The target is a bacterial periplasmic heavy metal sensor.

Target sequence: MSVKKTLWIFLLSLLLGSAPAWADPWKEAKDPRERSRERIQMMKIWKMTEVLKLDREGAARFIAVNNYYEETRRKVRHDFNEDIQRVRNILRDMNPPERELKDLVIRLKNRKKEINDLENKQLEEEMNLLKPEQQARYFLFQIDFRREMEDIIREVQGERPPRPGFEKPPERIR

Starting minibinder sequence: MSRRKREIIEILEEILDELFYIINALYEYVEKNPDANSDKIIAIIDALYDIYMAVAPVRKKVKEE

In silico complex, binder last:
Amino acid sequence: MSVKKTLWIFLLSLLLGSAPAWADPWKEAKDPRERSRERIQMMKIWKMTEVLKLDREGAARFIAVNNYYEETRRKVRHDFNEDIQRVRNILRDMNPPERELKDLVIRLKNRKKEINDLENKQLEEEMNLLKPEQQARYFLFQIDFRREMEDIIREVQGERPPRPGFEKPPERIR
Amino acid sequence: MSRRKREIIEILEEILDELFYIINALYEYVEKNPDANSDKIIAIIDALYDIYMAVAPVRKKVKEE
């Protein structure tokens, strides 16, 4: 296990025993799950502006486009999840109503298509704000992000053995 | 820039990168696995985020000299 993973494990163990009590202007009156989502979105956006080497004005435009599509997709995903929950409830019945299931399936398919269309539009609009080198950095960041996330999740689930302690981690774009 | 200063910056960058990916991985896990422990994991995410935000300006200050 690498030194980085050992550090992560020790940090996690230490923090499980205490609740943080920091004075944070974002802390009040928000659902903790929603607050965390907003913080993580902001952290990811700022990381992207750093990787893309955007100046203040370029960062502002990129953040505005990113926020629009993230919020718009979140609304569609929320509606999708509501329809999924309704399907789960209906299927607990031995004789679920076929017409309602058919209508829900049609809506689910349409919302999935809508999410995919929004992802494609977001890619196009964000790329239009970037020079070719920045466009390349954008793709590398997205690939590295997905790879690192999948590696961490698979290790937690036990589907993939931990990397040997002396193996060099994959190179990351900075 | 001195050798020791470069080494400190590299360590800070590694810490920030590890925190970034761990925070995002924990959040994705919570989204996919809502259960009784989700509130505790959200609290851990918040604590790690606070550490990230405390470390990020230190790296910037050391880099600027």

All structures and binding outcomes described here are computed predictions, not measurements.

## Variant 1

With binder Asn24 changed to Ala, the predicted association with the target seems to hold. Either side chain rests against target Phe145 and Met149, suggesting that the amide is dispensable at this nonpolar patch. The binder shifts on the target, trading some contacts for others, and the starting design remains the parent sequence.

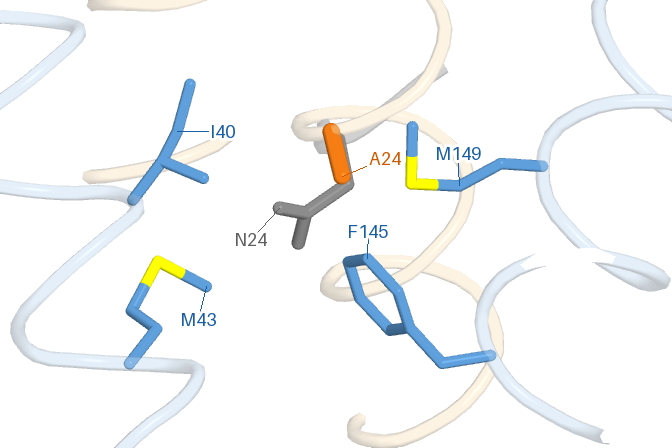
Binder Asn24 to Ala, with the old side chain in gray, the new one in orange, and target Ile40, Met43, Phe145 and Met149 in blue. Throughout, dashed lines are the polar contacts of just the one model drawn; the text counts only contacts that most of the models share.

## Variant 2

With Glu13 to Ala, Phe20 to Leu and Leu48 to Asn in place, the binder is predicted to fall far short of the parent sequence, and cannot be placed reliably. In the parent, Glu13 pairs with target Arg174, while Phe20 lies against target Met43, Lys44, Lys47, Phe141 and Phe145. Losing the charge or the ring could be costly, and a polar replacement for binder Leu48, which has no consistent target contact, may weaken the fold. The changes are discarded.

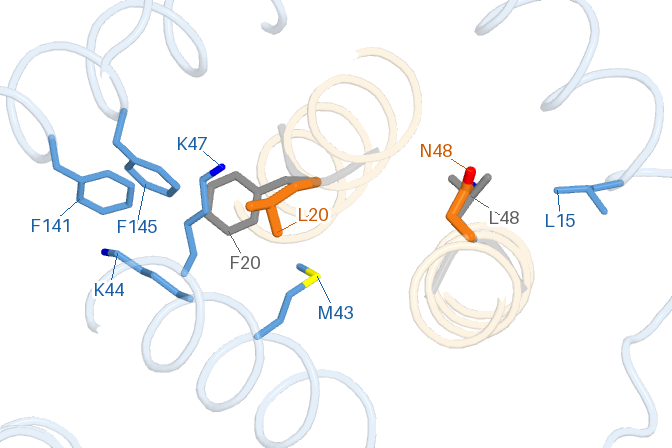
Phe20 to Leu and Leu48 to Asn, overlaid on the parent's pose, with target Leu15, Met43, Phe141 and Phe145.

## Variant 3

Glu14 to Phe, Tyr21 to His and Ile45 to Met are flagged for a large predicted affinity loss. No dependable binding mode emerges. Binder Tyr21 ordinarily meets target Phe145, Glu148 and Arg172, a surface that the smaller, more polar histidine may cover poorly. The other changes could contribute, since Ile45 contacts target Ile40 and Glu14 grazes target Arg174. None is kept.

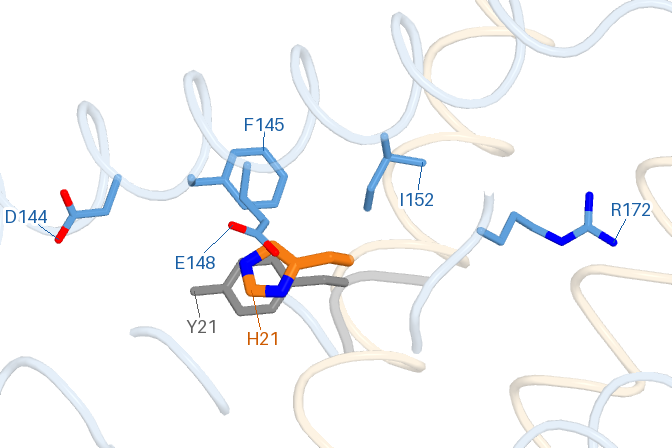
Tyr21 to His, with target Phe145, Glu148 and Arg172.

## Variant 4

Ile23 to Tyr, Leu26 to Ala and Ile42 to Leu give what is predicted to be a much worse binder, with no well-defined pose. Tyrosine may be too bulky where Ile23 meets target Ile40 and Met43. Binder Leu26 lacks a stable target contact, but shortening it could loosen the binder's own packing. The change at Ile42, beside target Pro32, Arg33 and Ser36, is more conservative. The parent sequence stands.

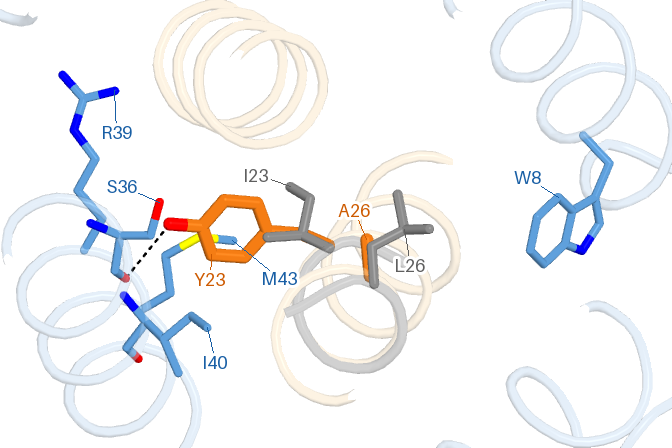
Ile23 to Tyr and Leu26 to Ala, with target Ser36, Arg39, Ile40 and Met43.

## Variant 5

With Ile22 to Thr, Ala25 to Gly and Tyr49 to Phe, the modelled binder holds the target more firmly. On the binder's second helix, Phe49 keeps the contacts with target Arg39 and Met43, so the hydroxyl seems unnecessary. On the first, Thr22 only brushes the target, and Gly25 has looser contact than alanine with target Met149 and Ile152. Binder Glu14, Ile15 and Glu18 newly reach target Val3. The contributions cannot be separated, and all three changes enter the parent sequence.

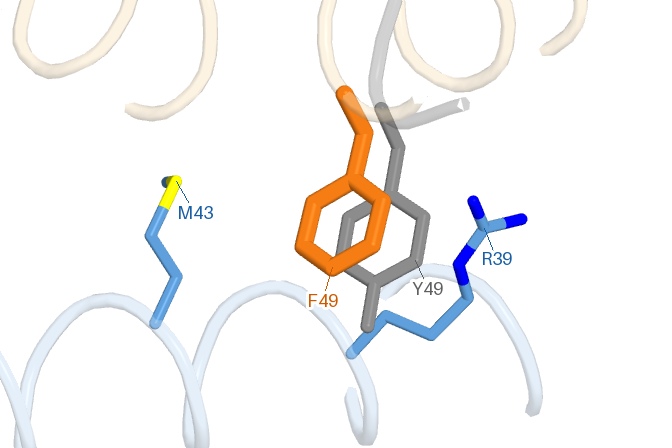
Tyr49 to Phe, with target Arg39 and Met43.

## Variant 6

The prediction for Arg6 to Lys, Ile15 to Met and Ala56 to Phe places this variant above the parent sequence. None of the new side chains engages the target consistently, and position 15 loses its contact with target Val3. The contacts do not explain the gain. All three changes are carried forward.

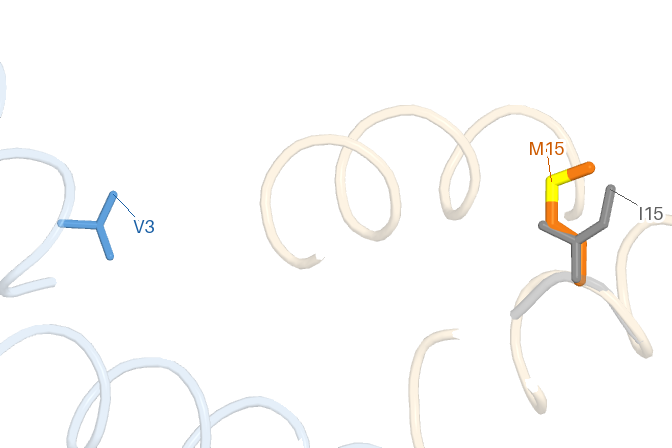
Ile15 to Met, with target Val3.

## Variant 7

With Glu13 to Gln, Phe49 to Met and Asp50 to Ser, the computed association seems to deteriorate. Serine cannot sustain the salt bridge from Asp50 to target Arg39, which is one plausible cause. Met49 still meets target Arg39 and Met43, though without a flat aromatic face. Closer contact between Gln13 and target Arg174 apparently does not compensate, and the changes are dropped.

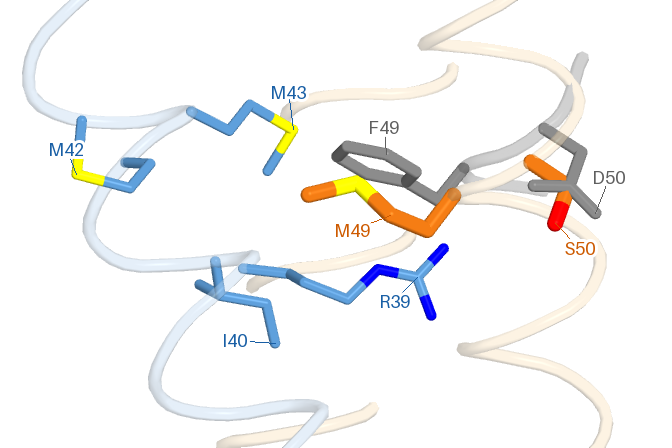
Phe49 to Met and Asp50 to Ser, with target Arg39, Met42 and Met43.

## Variant 8

With Ile23 to Ala in place, the binder is expected to outbind the parent sequence. Alanine gives up target Ile40 but keeps target Met43. Meanwhile, binder Asn24, Tyr27 and Phe49 gain contacts with target Ile40, Ser36 and Met42, respectively. A smaller side chain here probably lets the surrounding residues settle closer to the target. This single change is retained.

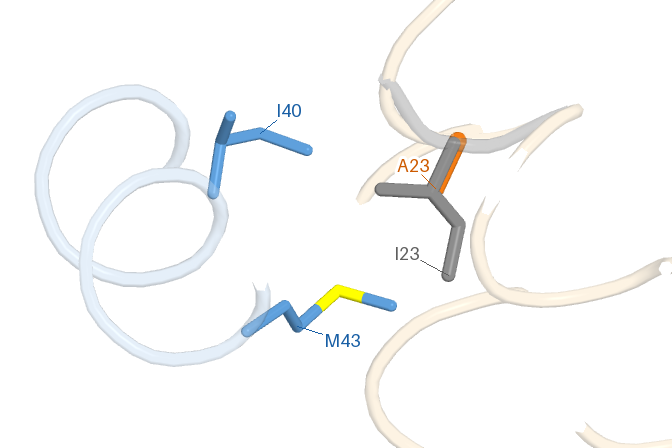
Ile23 to Ala, with the old binder overlaid on the new pose beside target Ile40 and Met43.

## Variant 9

Tyr27 to Trp, Glu28 to Arg and Asn33 to His register as having little effect on predicted affinity. Trp27 keeps the tyrosine's contacts and adds target Arg33. Arg28 stays against target Met149 and Ile153, but the charge reversal removes a salt bridge to target Arg146. Binder position 33, in a loop, still only skims target Gln157. Gains and losses may cancel, and the parent sequence is unchanged.

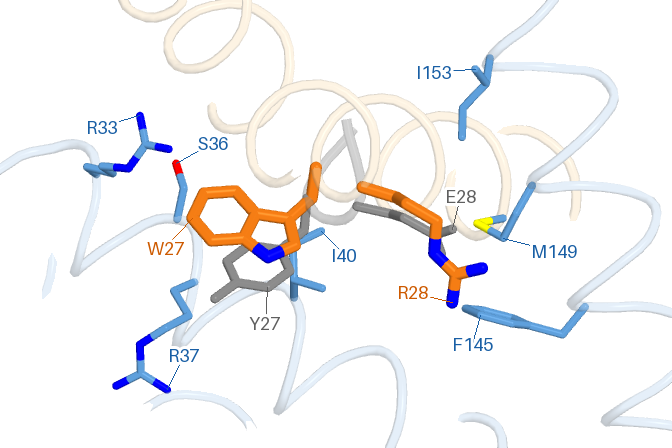
Tyr27 to Trp and Glu28 to Arg, with target Arg33, Ile40, Met149 and Ile153.

## Variant 10

Glu10 to Gln, Phe20 to Leu and Ala23 to Val yield a far worse binder by prediction. Gln10 loses the salt bridge to target Arg174, and Leu20 does not reach target Phe141. Val23 regains target Ile40, but the binder moves and its Asp50 separates from target Arg39. Less bulk at position 20 and more at 23 may spoil the fit. The variant is set aside.

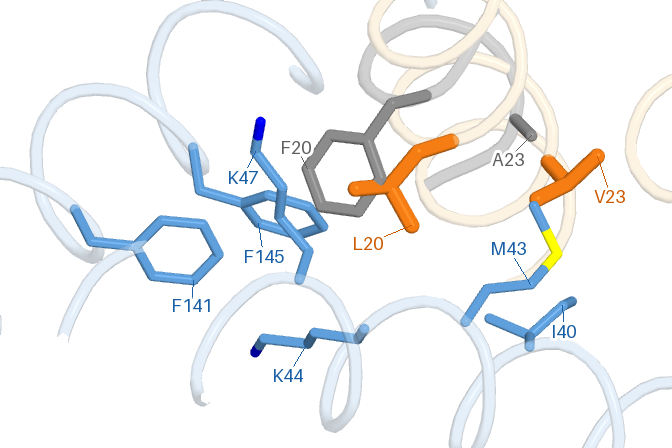
Phe20 to Leu and Ala23 to Val, with target Ile40, Met43, Phe141 and Phe145.

## Variant 11

With Glu10 to Ala, Glu13 to Pro and Tyr29 to His, the modelled binder holds the target much less firmly, and its placement is uncertain. Both glutamates contact target Arg174 in the parent, and Tyr29 lies on target Ile153, Val156 and Gln157. Besides disturbing these contacts, the changes put a proline, which cannot donate a backbone hydrogen bond, inside the binder's first helix and may distort it. None is retained.

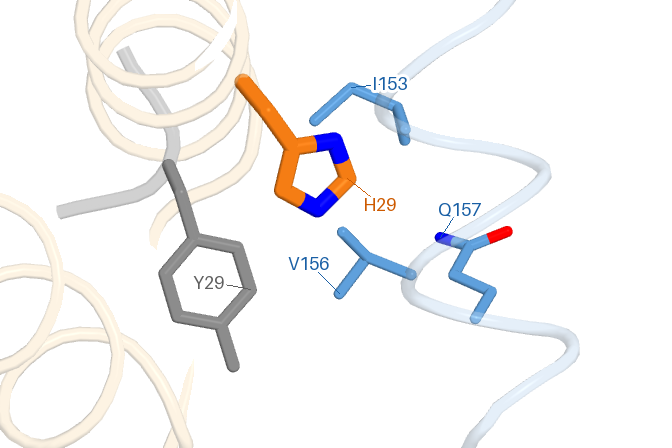
Tyr29 to His, with target Ile153, Val156 and Gln157.

## Variant 12

The computed outcome for Met15 to Leu, Phe20 to Met and Ala23 to Trp falls far below that of the parent sequence. No convincing complex is obtained. Tryptophan probably overfills the space where Ala23 meets target Met43, while Met20 lacks the ring that lies against target Phe141 and Phe145. Binder Met15 has no regular target contact to lose. The parent sequence is kept.

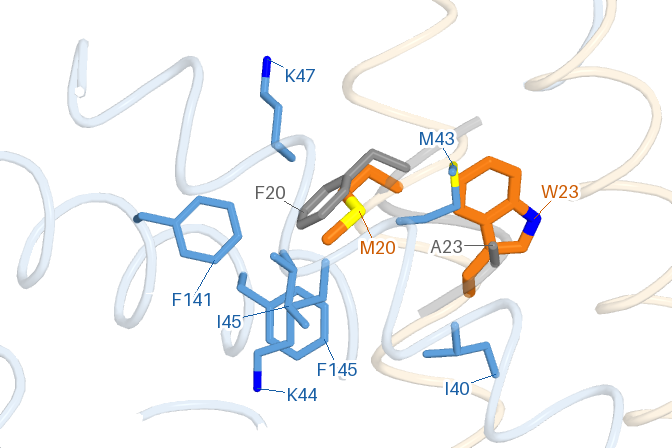
Phe20 to Met and Ala23 to Trp, with target Ile40, Met43, Phe141 and Phe145.

## Variant 13

With Leu26 to Val, Glu28 to Asn and Phe49 to Leu, the predicted association deteriorates sharply, leaving the pose unresolved. Asn28 lacks the charge that pairs with target Arg146, and leucine may not match the spread of Phe49 over target Arg39, Met42 and Met43. Binder Leu26 has only marginal target contact, but both valine and asparagine favor helices less than the residues they replace. The changes are discarded.

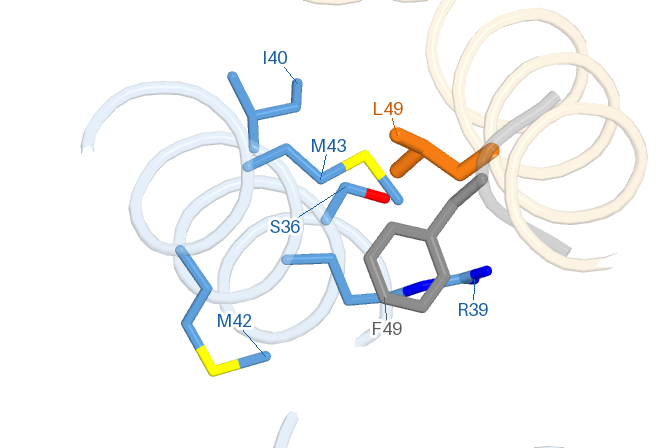
Phe49 to Leu, with target Arg39, Met42 and Met43.

## Variant 14

With Asn24 to Ala, Lys32 to Arg and Ile42 to Leu in place, the modelled binder appears to outbind the parent sequence. Whereas Lys32 only grazes target Ile153, Arg32 rests on it and forms a salt bridge with target Glu150. Ala24 keeps target Phe145 and Met149 while losing target Ile40 and Lys44, and Leu42 preserves contact with target Pro32 and Arg33. Binder Glu31 gains a salt bridge to target Arg33 as Glu28 loses its bridge to target Arg146.

Arg32 is a plausible contributor, since Asn24 to Ala alone is neutral in an earlier parent, but its effect is not isolated. All three changes are adopted.

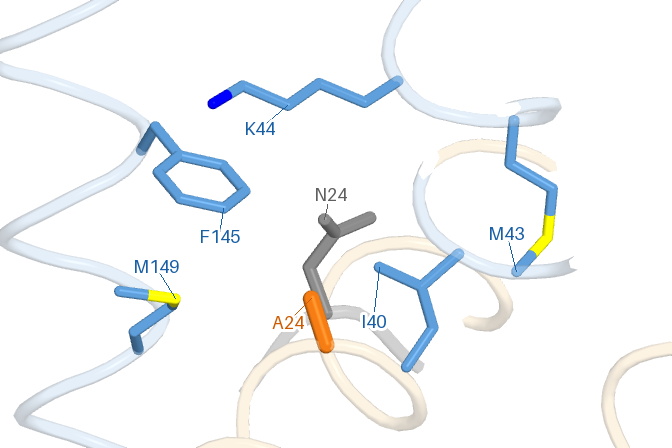
Asn24 to Ala, with target Ile40, Lys44, Phe145 and Met149.

## Variant 15

Tyr52 to Leu is flagged for a predicted affinity loss. Tyrosine spans target Met43 and Trp46, whereas leucine reaches only the methionine. Binder Phe20 also loses target Lys47 and Phe141, suggesting that the ring at position 52 helps seat the wider interface. Tyr52 stays.

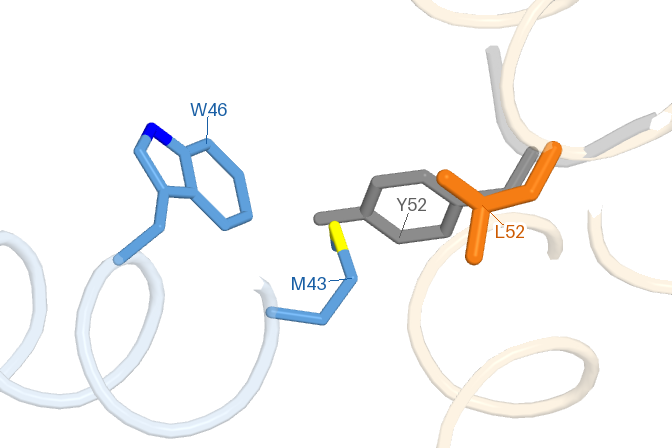
Tyr52 to Leu, with target Met43 and Trp46.

## Variant 16

Leu19 to Thr, Phe49 to Gln and Ile51 to Pro are expected to make a much worse binder, and no reliable pose is found. Glutamine puts a polar group where Phe49 covers target Arg39, Met42 and Met43. Binder Leu19 and Ile51 have no lasting target contacts, so their replacements may act through the fold, particularly proline within the second helix. None is carried forward.

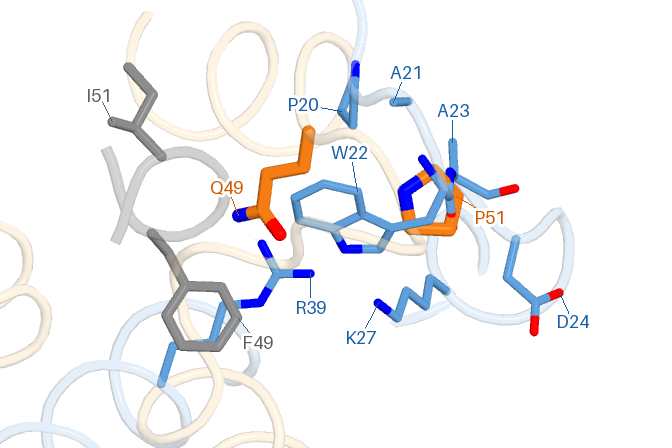
Phe49 to Gln and Ile51 to Pro, overlaid on the parent's pose, with target Trp22, Asp24, Lys27 and Arg39.

## Final design

Variant 14, which inherits the changes of variants 5, 6 and 8, is the best overall. It is predicted to bind far better than the starting design, with a confidently modelled interface.

Final sequence: MSRRKKEIIEILEEMLDELFYTAAGLYEYVERNPDANSDKILAIIDALFDIYMAVFPVRKKVKEE

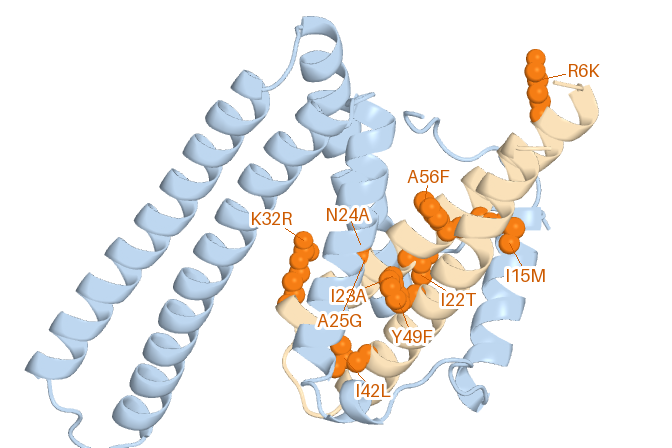
The final complex, with the target in pale blue, the binder in pale orange and side chains that differ from the start as orange spheres.

The predictions favor aromatic side chains on both binder helices. On the first, Phe20 lies among target Met43, Phe141 and Phe145, while Tyr21, Tyr27 and Tyr29 cover the surfaces around target Phe145, Ile40 and Ile153, respectively. On the second, Phe49 and Tyr52 cover target Arg39, Met42, Met43 and Trp46. Only the ring at position 52 is tested alone. Between the rings, small residues suit the binder: alanine is favored at position 23 and tolerated at 24.

Complementary charges surround this core. Binder Asp17, Glu18, Glu31 and Asp46 pair with target lysine and arginine residues, while binder Arg32 and Arg59 meet target Glu150 and Glu50.

Although most of the evidence comes from combined changes, the predictions favor avoiding bulk at binder position 23, nonaromatic residues at 20, 49 and 52, and proline within either helix.